Editing a nanobody against a Pseudomonas DUF7716 protein

A phenylalanine in a loop near the end of the chain is the landmark of our site, a patch of helices and loops on a DUF7716 domain-containing protein from an unclassified Pseudomonas. Every structure and binding effect here is a model's prediction, and none is an experimental result.

Our target: MLRNNQYYSLAEIIDDVRLQGNTGDDFCLYGQDREGMDLQQPYMVADYPDVVGDRVVNPDAVQAEGLGYVYSGQQFADVISVVMMQKPEAGYAECVRALDHYQEHDAFLEL

Our starting nanobody: QVQLQESGGGLVQAGSSLRLACAATGSTFNFKVMGWYRQAPGKQRGMVAIIFSSGGTFYADSVKGRFTISRDNAKNTVYLQMNSLKPEDTATYYCHAHTNTLLYRSSEDDEYWGQGTQVTVSS

Here is the predicted structure of the unmutated complex.
Amino acid sequence: MLRNNQYYSLAEIIDDVRLQGNTGDDFCLYGQDREGMDLQQPYMVADYPDVVGDRVVNPDAVQAEGLGYVYSGQQFADVISVVMMQKPEAGYAECVRALDHYQEHDAFLEL
Amino acid sequence: QVQLQESGGGLVQAGSSLRLACAATGSTFNFKVMGWYRQAPGKQRGMVAIIFSSGGTFYADSVKGRFTISRDNAKNTVYLQMNSLKPEDTATYYCHAHTNTLLYRSSEDDEYWGQGTQVTVSS
């Protein structure tokens, strides 16, 4: 469903995880510099960054677009799975709150 | 085929501790999620604790601070340390393992369950 070096809405990425079972092992989210996740903003899905020496190097397509790292795919998938386990009918707003909570607290949001 | 084998259940007095273990055999894959669920007579099966391969943990409110989940990925084994046991903890405890994160919408191919081990806590 998700293809690397492509833009998706946050809702599309959430749905790929929660409906298709994407584990997030093969992608990260990249986007504009801003606080928190935003349902109105597109994110680029692309490979995990490389580590060359002590430097982190984002994928070429990400650099070409001037985007920054936003979320690891693995952590993204883990957060969404905990939301859906707690509340199978959770909407996108609850998912965004949980994603923001995890980045701020290193802990899963309790609903 | 994949099998989950629980151990460590039993009959104990309130305030005691037990340690459950569950080993996965017959597979070379790492599970994305492992955990423990429990079911008392007349109740629905409910999550007790889960742990992701990355180390993230999530607990039911009723066991927070008393139970600790851990895993050994090299051994495909998950553990549940149960301290300060109460009669309300009496249940059959089931080991659960899942190849992806679709915990609320499992297919038969994505999840595995143990046969269950009885934990009985007397007053």
């Amino acid at each position: 469903m998700l293809r690397n070096n492509q833009y998706y809405s946050l809702a599309e990425i959430i749905d790929d995880v929660r409906l298709q079972g994407n584990t997030g092992d093969d992608f990260c989210l990249y986007g504009q510099d801003r606080e928190g996740m935003d349902l109105q903003q597109p994110y680029m899905v692309a490979d995990y960054p490389d580590v060359v020496g002590d430097r982190v190097v984002n994928p070429d397509a990400v650099q070409a677009e001037g985007l920054g790292y936003v979320y690891s795919g693995q952590q993204f998938a883990d957060v969404i799975s905990v939301v859906m386990m707690q509340k199978p009918e959770a909407g996108y707003a609850e998912c965004v709150r949980a994603l923001d909570h995890y980045q701020e607290h290193d802990a899963f949001l309790e609903l | 085929q994949v099998q989950l084998q629980e151990s460590g259940g039993g009959l104990v007095q309130a305030g005691s501790s037990l340690r459950l273990a569950c080993a996965a055999t017959g597979s070379t894959f790492n599970f994305k999620v492992m955990g423990w669920y429990r079911q008392a007579p007349g109740k629905q099966r409910g999550m007790v604790a889960i742990i992701f391969s990355s180390g993230g943990t999530f607990y039911a409110d009723s066991v927070k601070g008393r139970f600790t989940i851990s895993r050994d990925n090299a051994k495909n084994t998950v553990y549940l340390q149960m301290n300060s046991l109460k009669p309300e903890d009496t249940a059959t405890y089931y080991c659960h393992a899942h190849t992806n994160t679709l915990l609320y919408r499992s297919s038969e191919d994505d999840e595995y369950w143990g046969q269950g081990t009885q934990v009985t806590v007397s007053s």

Numbering runs sequentially along each chain, with no antibody scheme. Each candidate carries edits to the nanobody and is compared with the template, the best design so far. Our first template is the starting sequence, which the model cannot place confidently on the target.

1. We begin with S53→E/S54→A/R105→L, which scores above the starting design. A pose now emerges. In CDR2, E53 has no steady partner and A54 brushes target Q75 and D78, while L105 in CDR3 grazes target V17, R18 and G21. Removing a positive charge near R18 may help, but the edits arrive together, so none earns the credit alone. This becomes our template.

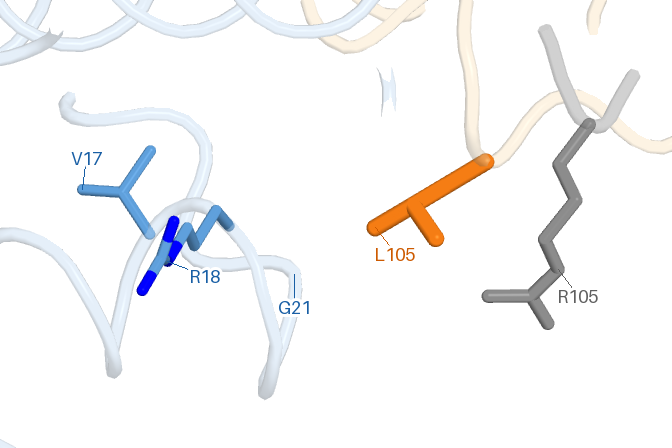
R105→L beside target V17, R18 and G21, overlaid with the old side chain in gray, the new in orange and target residues in blue. Throughout, dashed lines are the polar contacts of just the one model drawn; the text goes by what most predictions agree on, which may be fewer bonds.

2. Next comes E108→P in CDR3, and it is predicted to strengthen binding. Neither residue makes steady contact with the target, so contacts don't explain the gain. Proline may stiffen the loop. We carry it forward.

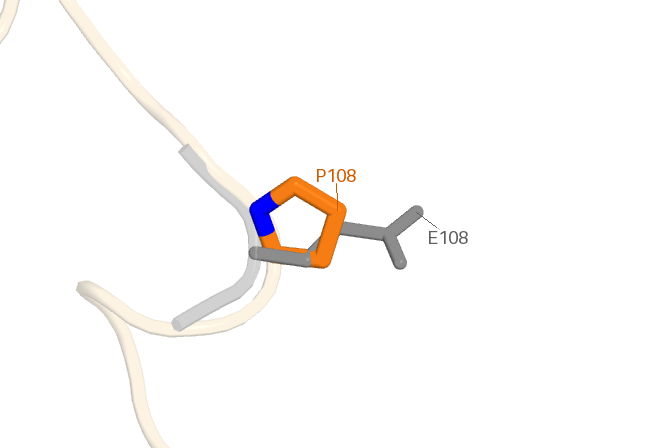
E108→P, with no target residue near enough to draw.

3. A54→V/L102→G scores far below the template, and the model loses its confident pose. A54 only skims the target, whereas L102 rests against target G21 and T23. Glycine removes that side chain and loosens the backbone, a plausible cause, though the larger valine could contribute.

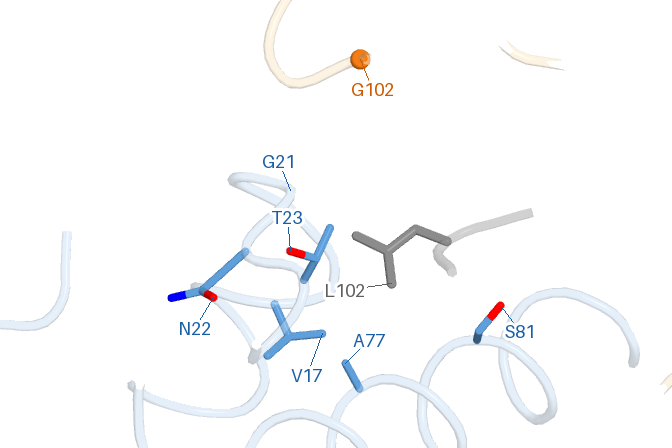
L102→G, overlaid near target V17, G21, T23, A77 and S81.

4. With T101→S in CDR3, the nanobody is predicted to bind worse. Threonine packs against target T23 and A77 and hydrogen-bonds to D78, while its backbone bonds to target S81. Serine keeps only the backbone bond. Although it still has a hydroxyl, it seems to need the missing methyl group to sit snugly.

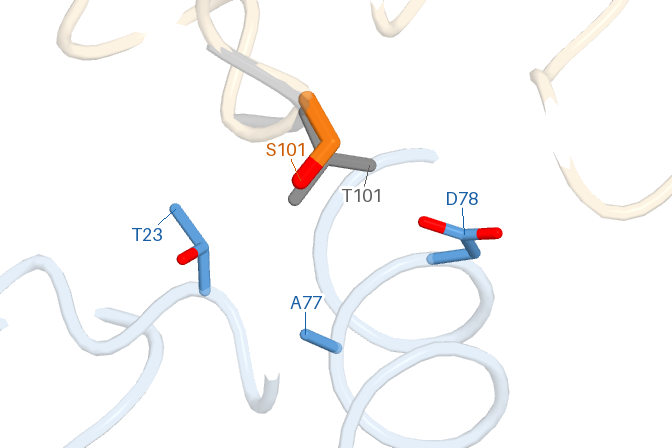
T101→S beside target T23, A77 and D78.

5. F52→Y/L102→I is predicted to weaken binding greatly, leaving no reliable pose. In the template, F52 of CDR2 lies against target D78, V82 and F108, our landmark phenylalanine. Tyrosine adds a hydroxyl to that largely nonpolar contact, and isoleucine moves the branch of L102 closer to the backbone. Either could spoil the fit.

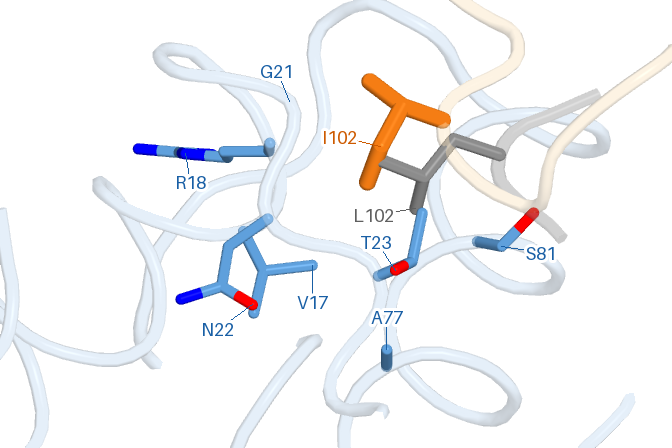
L102→I near target V17, G21, T23, A77 and S81.

6. Now take Y104→R in CDR3, which scores far below the template. The tyrosine lies against target R18, S81 and M84 and hydrogen-bonds to the backbone of R18. With arginine, the model finds no convincing placement. Trading a flat ring for a flexible positive chain, beside a target arginine, probably costs packing and adds repulsion.

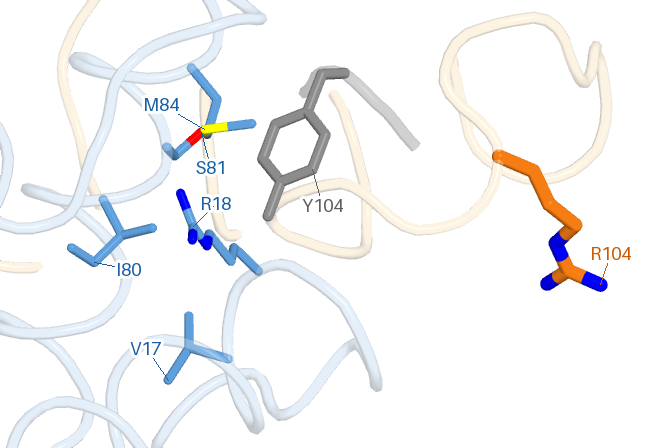
Y104→R, overlaid near target R18, S81 and M84.

7. F58→Y in CDR2 is predicted to bind much worse. Phenylalanine nestles among target V82, M85, Q86 and F108, and one added hydroxyl is enough to leave the pose uncertain. This mostly greasy patch may offer it neither room nor a hydrogen-bond partner.

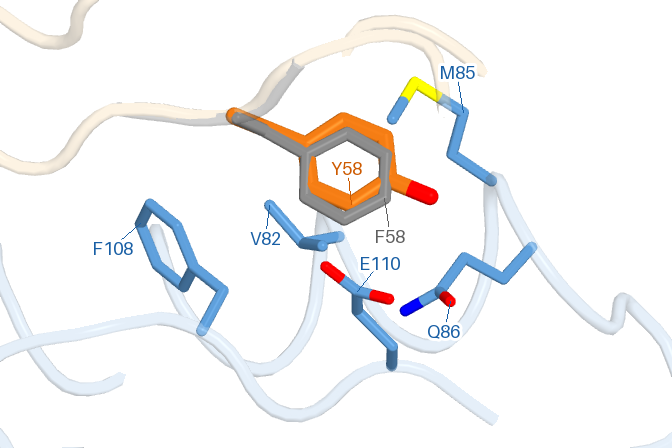
F58→Y among target V82, M85, Q86 and F108.

8. For T57→S/Y104→T, the score falls far below the template's, with no dependable pose. T57 of CDR2 only grazes target F108. The likelier cause is at 104, where threonine is too short to replace the ring against target R18 and M84, though this pair cannot prove it.

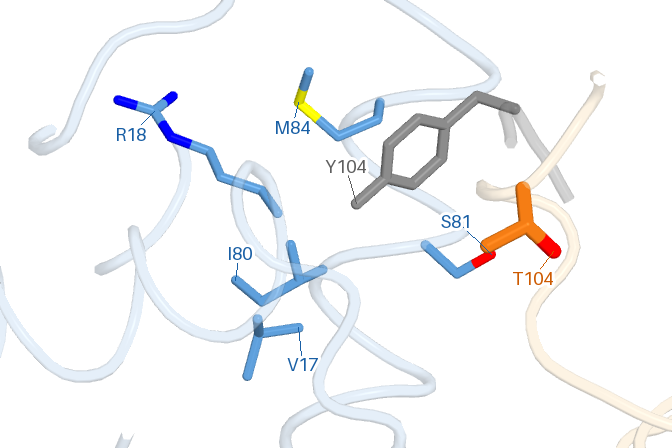
Y104→T, overlaid near target R18, S81 and M84.

9. T101→G is predicted to weaken binding sharply. Its backbone bond to target S81 survives, but the contacts with T23, A77 and D78 go. Nearby, binder L103 loses its own backbone bond to S81, and Y104 gains a bond to the backbone of target V17. That suggests a loop shifting once glycine frees it.

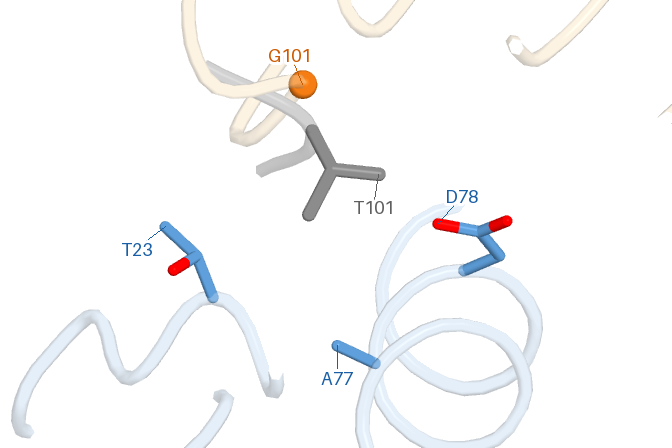
T101→G beside target T23, A77 and D78.

10. F52→Y/L102→Y/Y104→F scores far below the template. The three positions abandon their old partners, and the nanobody lands in a different pose. Its Y52 meets target Q40 and Q41, while its Y102 lies on target A11, E12 and D15 and hydrogen-bonds to D15. Its F104 meets target R3, Q6 and Y8, with a backbone bond to E12. New contacts, we see, need not mean a better design.

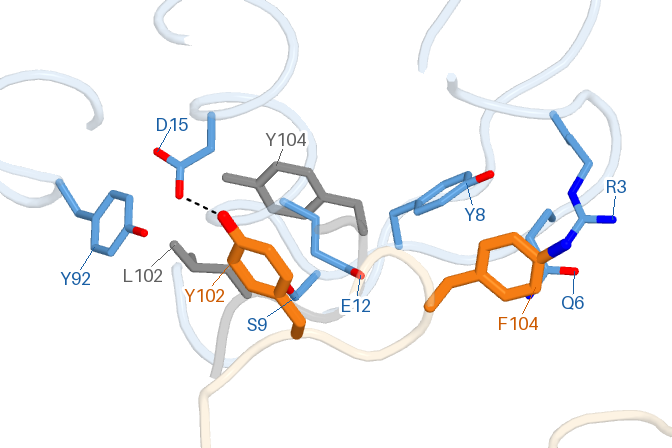
L102→Y/Y104→F, overlaid near target R3, Q6, Y8, E12 and D15.

11. With A54→H/F58→N/T101→H, predicted binding is much worse and no pose is trustworthy. Asparagine takes away the ring lying on target V82, M85 and F108, while two bulky histidines replace small residues near target D78. We cannot separate lost packing from possible crowding.

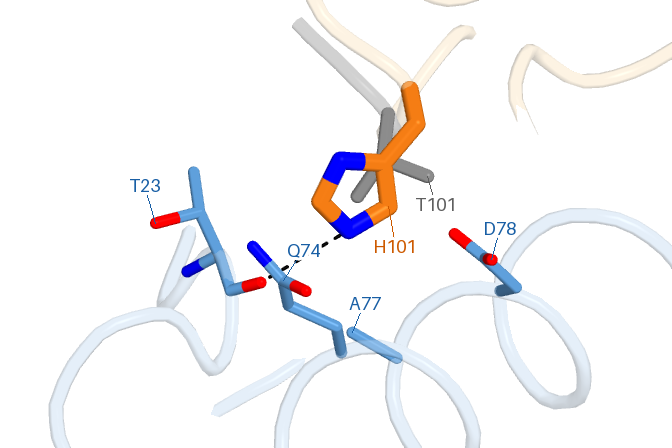
T101→H near target T23, Q74, A77 and D78.

12. T57→K/H98→N is predicted to strengthen binding greatly. Lysine only brushes target F108, as threonine did, and position 98 in CDR3 has no steady target contact before or after. Elsewhere, binder L102 gains packing against target S81. The contacts explain little of so large a gain; perhaps the loops settle better. Both edits enter the template.

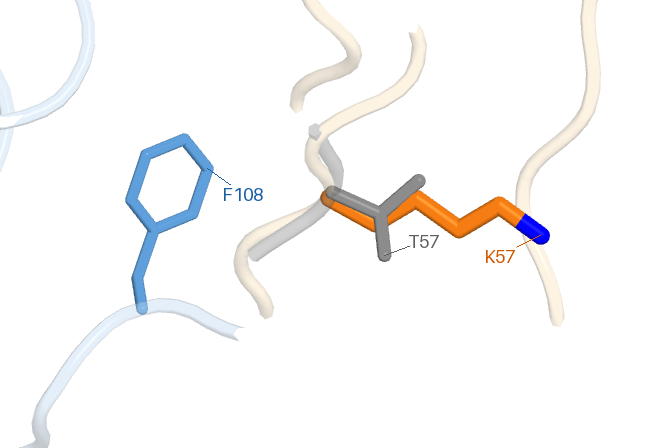
T57→K beside target F108.

13. A54→S/Y104→F scores below this new template. Serine gains a hydrogen bond to target D78. Phenylalanine keeps the packing on target R18, S81 and M84 but has no hydroxyl to bond to the R18 backbone. Binder E53 also loses a hydrogen bond to target Q74, T101 leaves target A77, and L102 leaves target S81. The new bond apparently does not repay these losses.

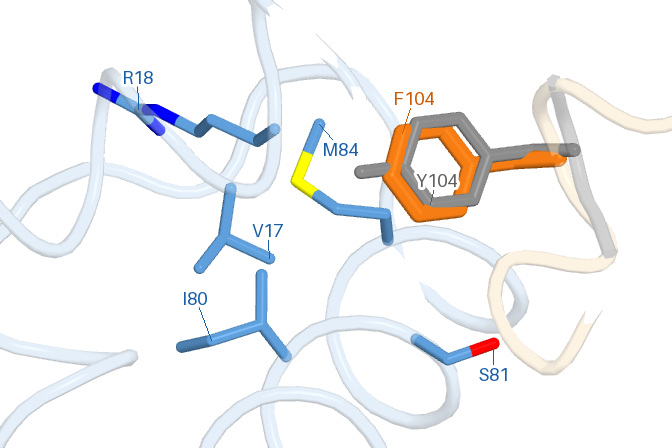
Y104→F beside target R18, S81 and M84.

14. A54→M/Y104→W is predicted to bind far worse. Methionine packs against target Q74 and Q75, which alanine only skims. Tryptophan covers the same target residues as tyrosine but lacks its bond to the R18 backbone. Again binder E53 parts from target Q74, and binder L102 from target S81. Extra bulk at either position may push the loops out of place.

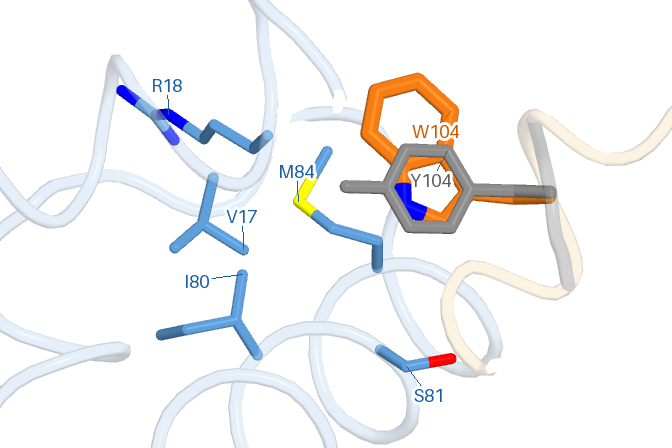
Y104→W beside target R18, S81 and M84.

15. T101→P scores above the template. Proline gives up the hydrogen bond to target D78 and the packing on A77, yet keeps the contact with T23 and the backbone bond to S81. Serine and glycine both lost T23 and were more flexible. So we infer that reaching T23 and restraining the loop matter more than bonding to D78. We keep the proline.

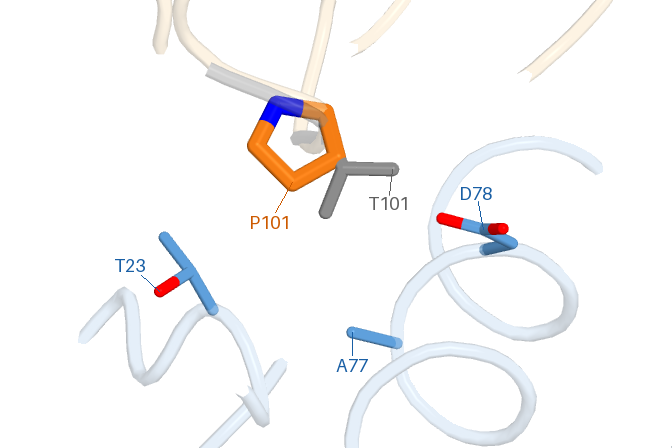
T101→P beside target T23, A77 and D78.

16. L103→P/L105→S, both in CDR3, is predicted to weaken binding severely. P103 packs against target M84 but loses the backbone bond to S81, plausibly because proline has no amide hydrogen to donate. S105 grazes only target G21, where leucine also reached V17 and R18. Binder E53, K64 and P101 lose their respective contacts with target Q74, E110 and T23. The disturbance is broad, and we cannot assign it to one edit.

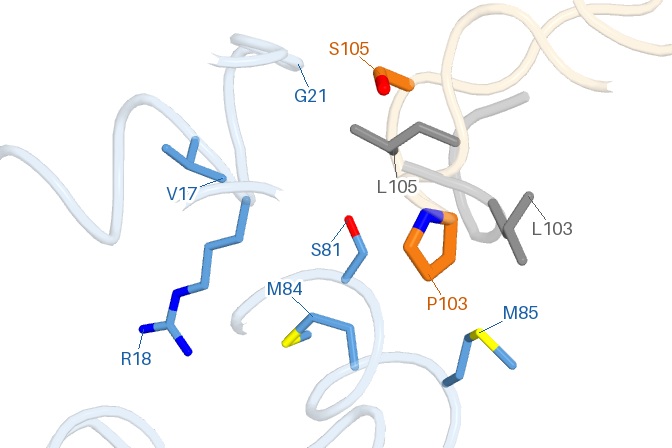
L103→P/L105→S near target V17, R18, G21, S81, M84 and M85.

Our best design is therefore candidate 15, carrying S53→E/S54→A/T57→K/H98→N/T101→P/R105→L/E108→P. It scores far above the start, and its predicted interface is confident.

The final nanobody: QVQLQESGGGLVQAGSSLRLACAATGSTFNFKVMGWYRQAPGKQRGMVAIIFEAGGKFYADSVKGRFTISRDNAKNTVYLQMNSLKPEDTATYYCHANTNPLLYLSSPDDEYWGQGTQVTVSS

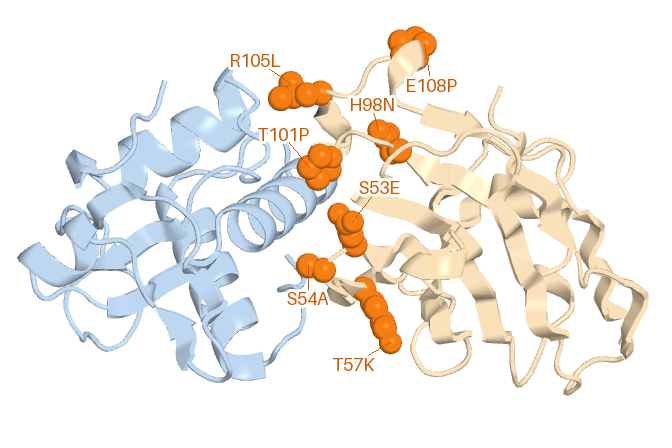
The final complex, with the target in pale blue, the nanobody in pale orange and side chains that differ from the start as orange spheres.

What, then, does this target want? The predictions favor nonpolar CDR2 side chains on the patch around target V82, M85 and F108: phenylalanines at 52 and 58, with binder I50 alongside on M85. In CDR3, they favor a loop held against target S81 by backbone bonds from 101 and 103. Proline suits 101, against target T23. Leucine at 102 fits among target V17, G21, A77 and S81, and tyrosine at 104 supplies both a ring and a bond to the backbone of target R18.

Polar contacts complete the model. Binder K32 and K64 form salt bridges with target D25 and E110, and binder E53 hydrogen-bonds to target Q74, though no candidate tests these alone. Binder D61 remains near the like charge of target E110. The predictions also favor keeping P108 and the K57/N98 pair, despite their scant contact.

They argue against a hydroxyl at 58, serine or glycine at 101, and arginine at 104. Less certainly, because these edits came in combinations, they discourage replacing F52 or L102, enlarging A54, trying other rings at 104, or putting proline at 103, where the backbone bonds to the target.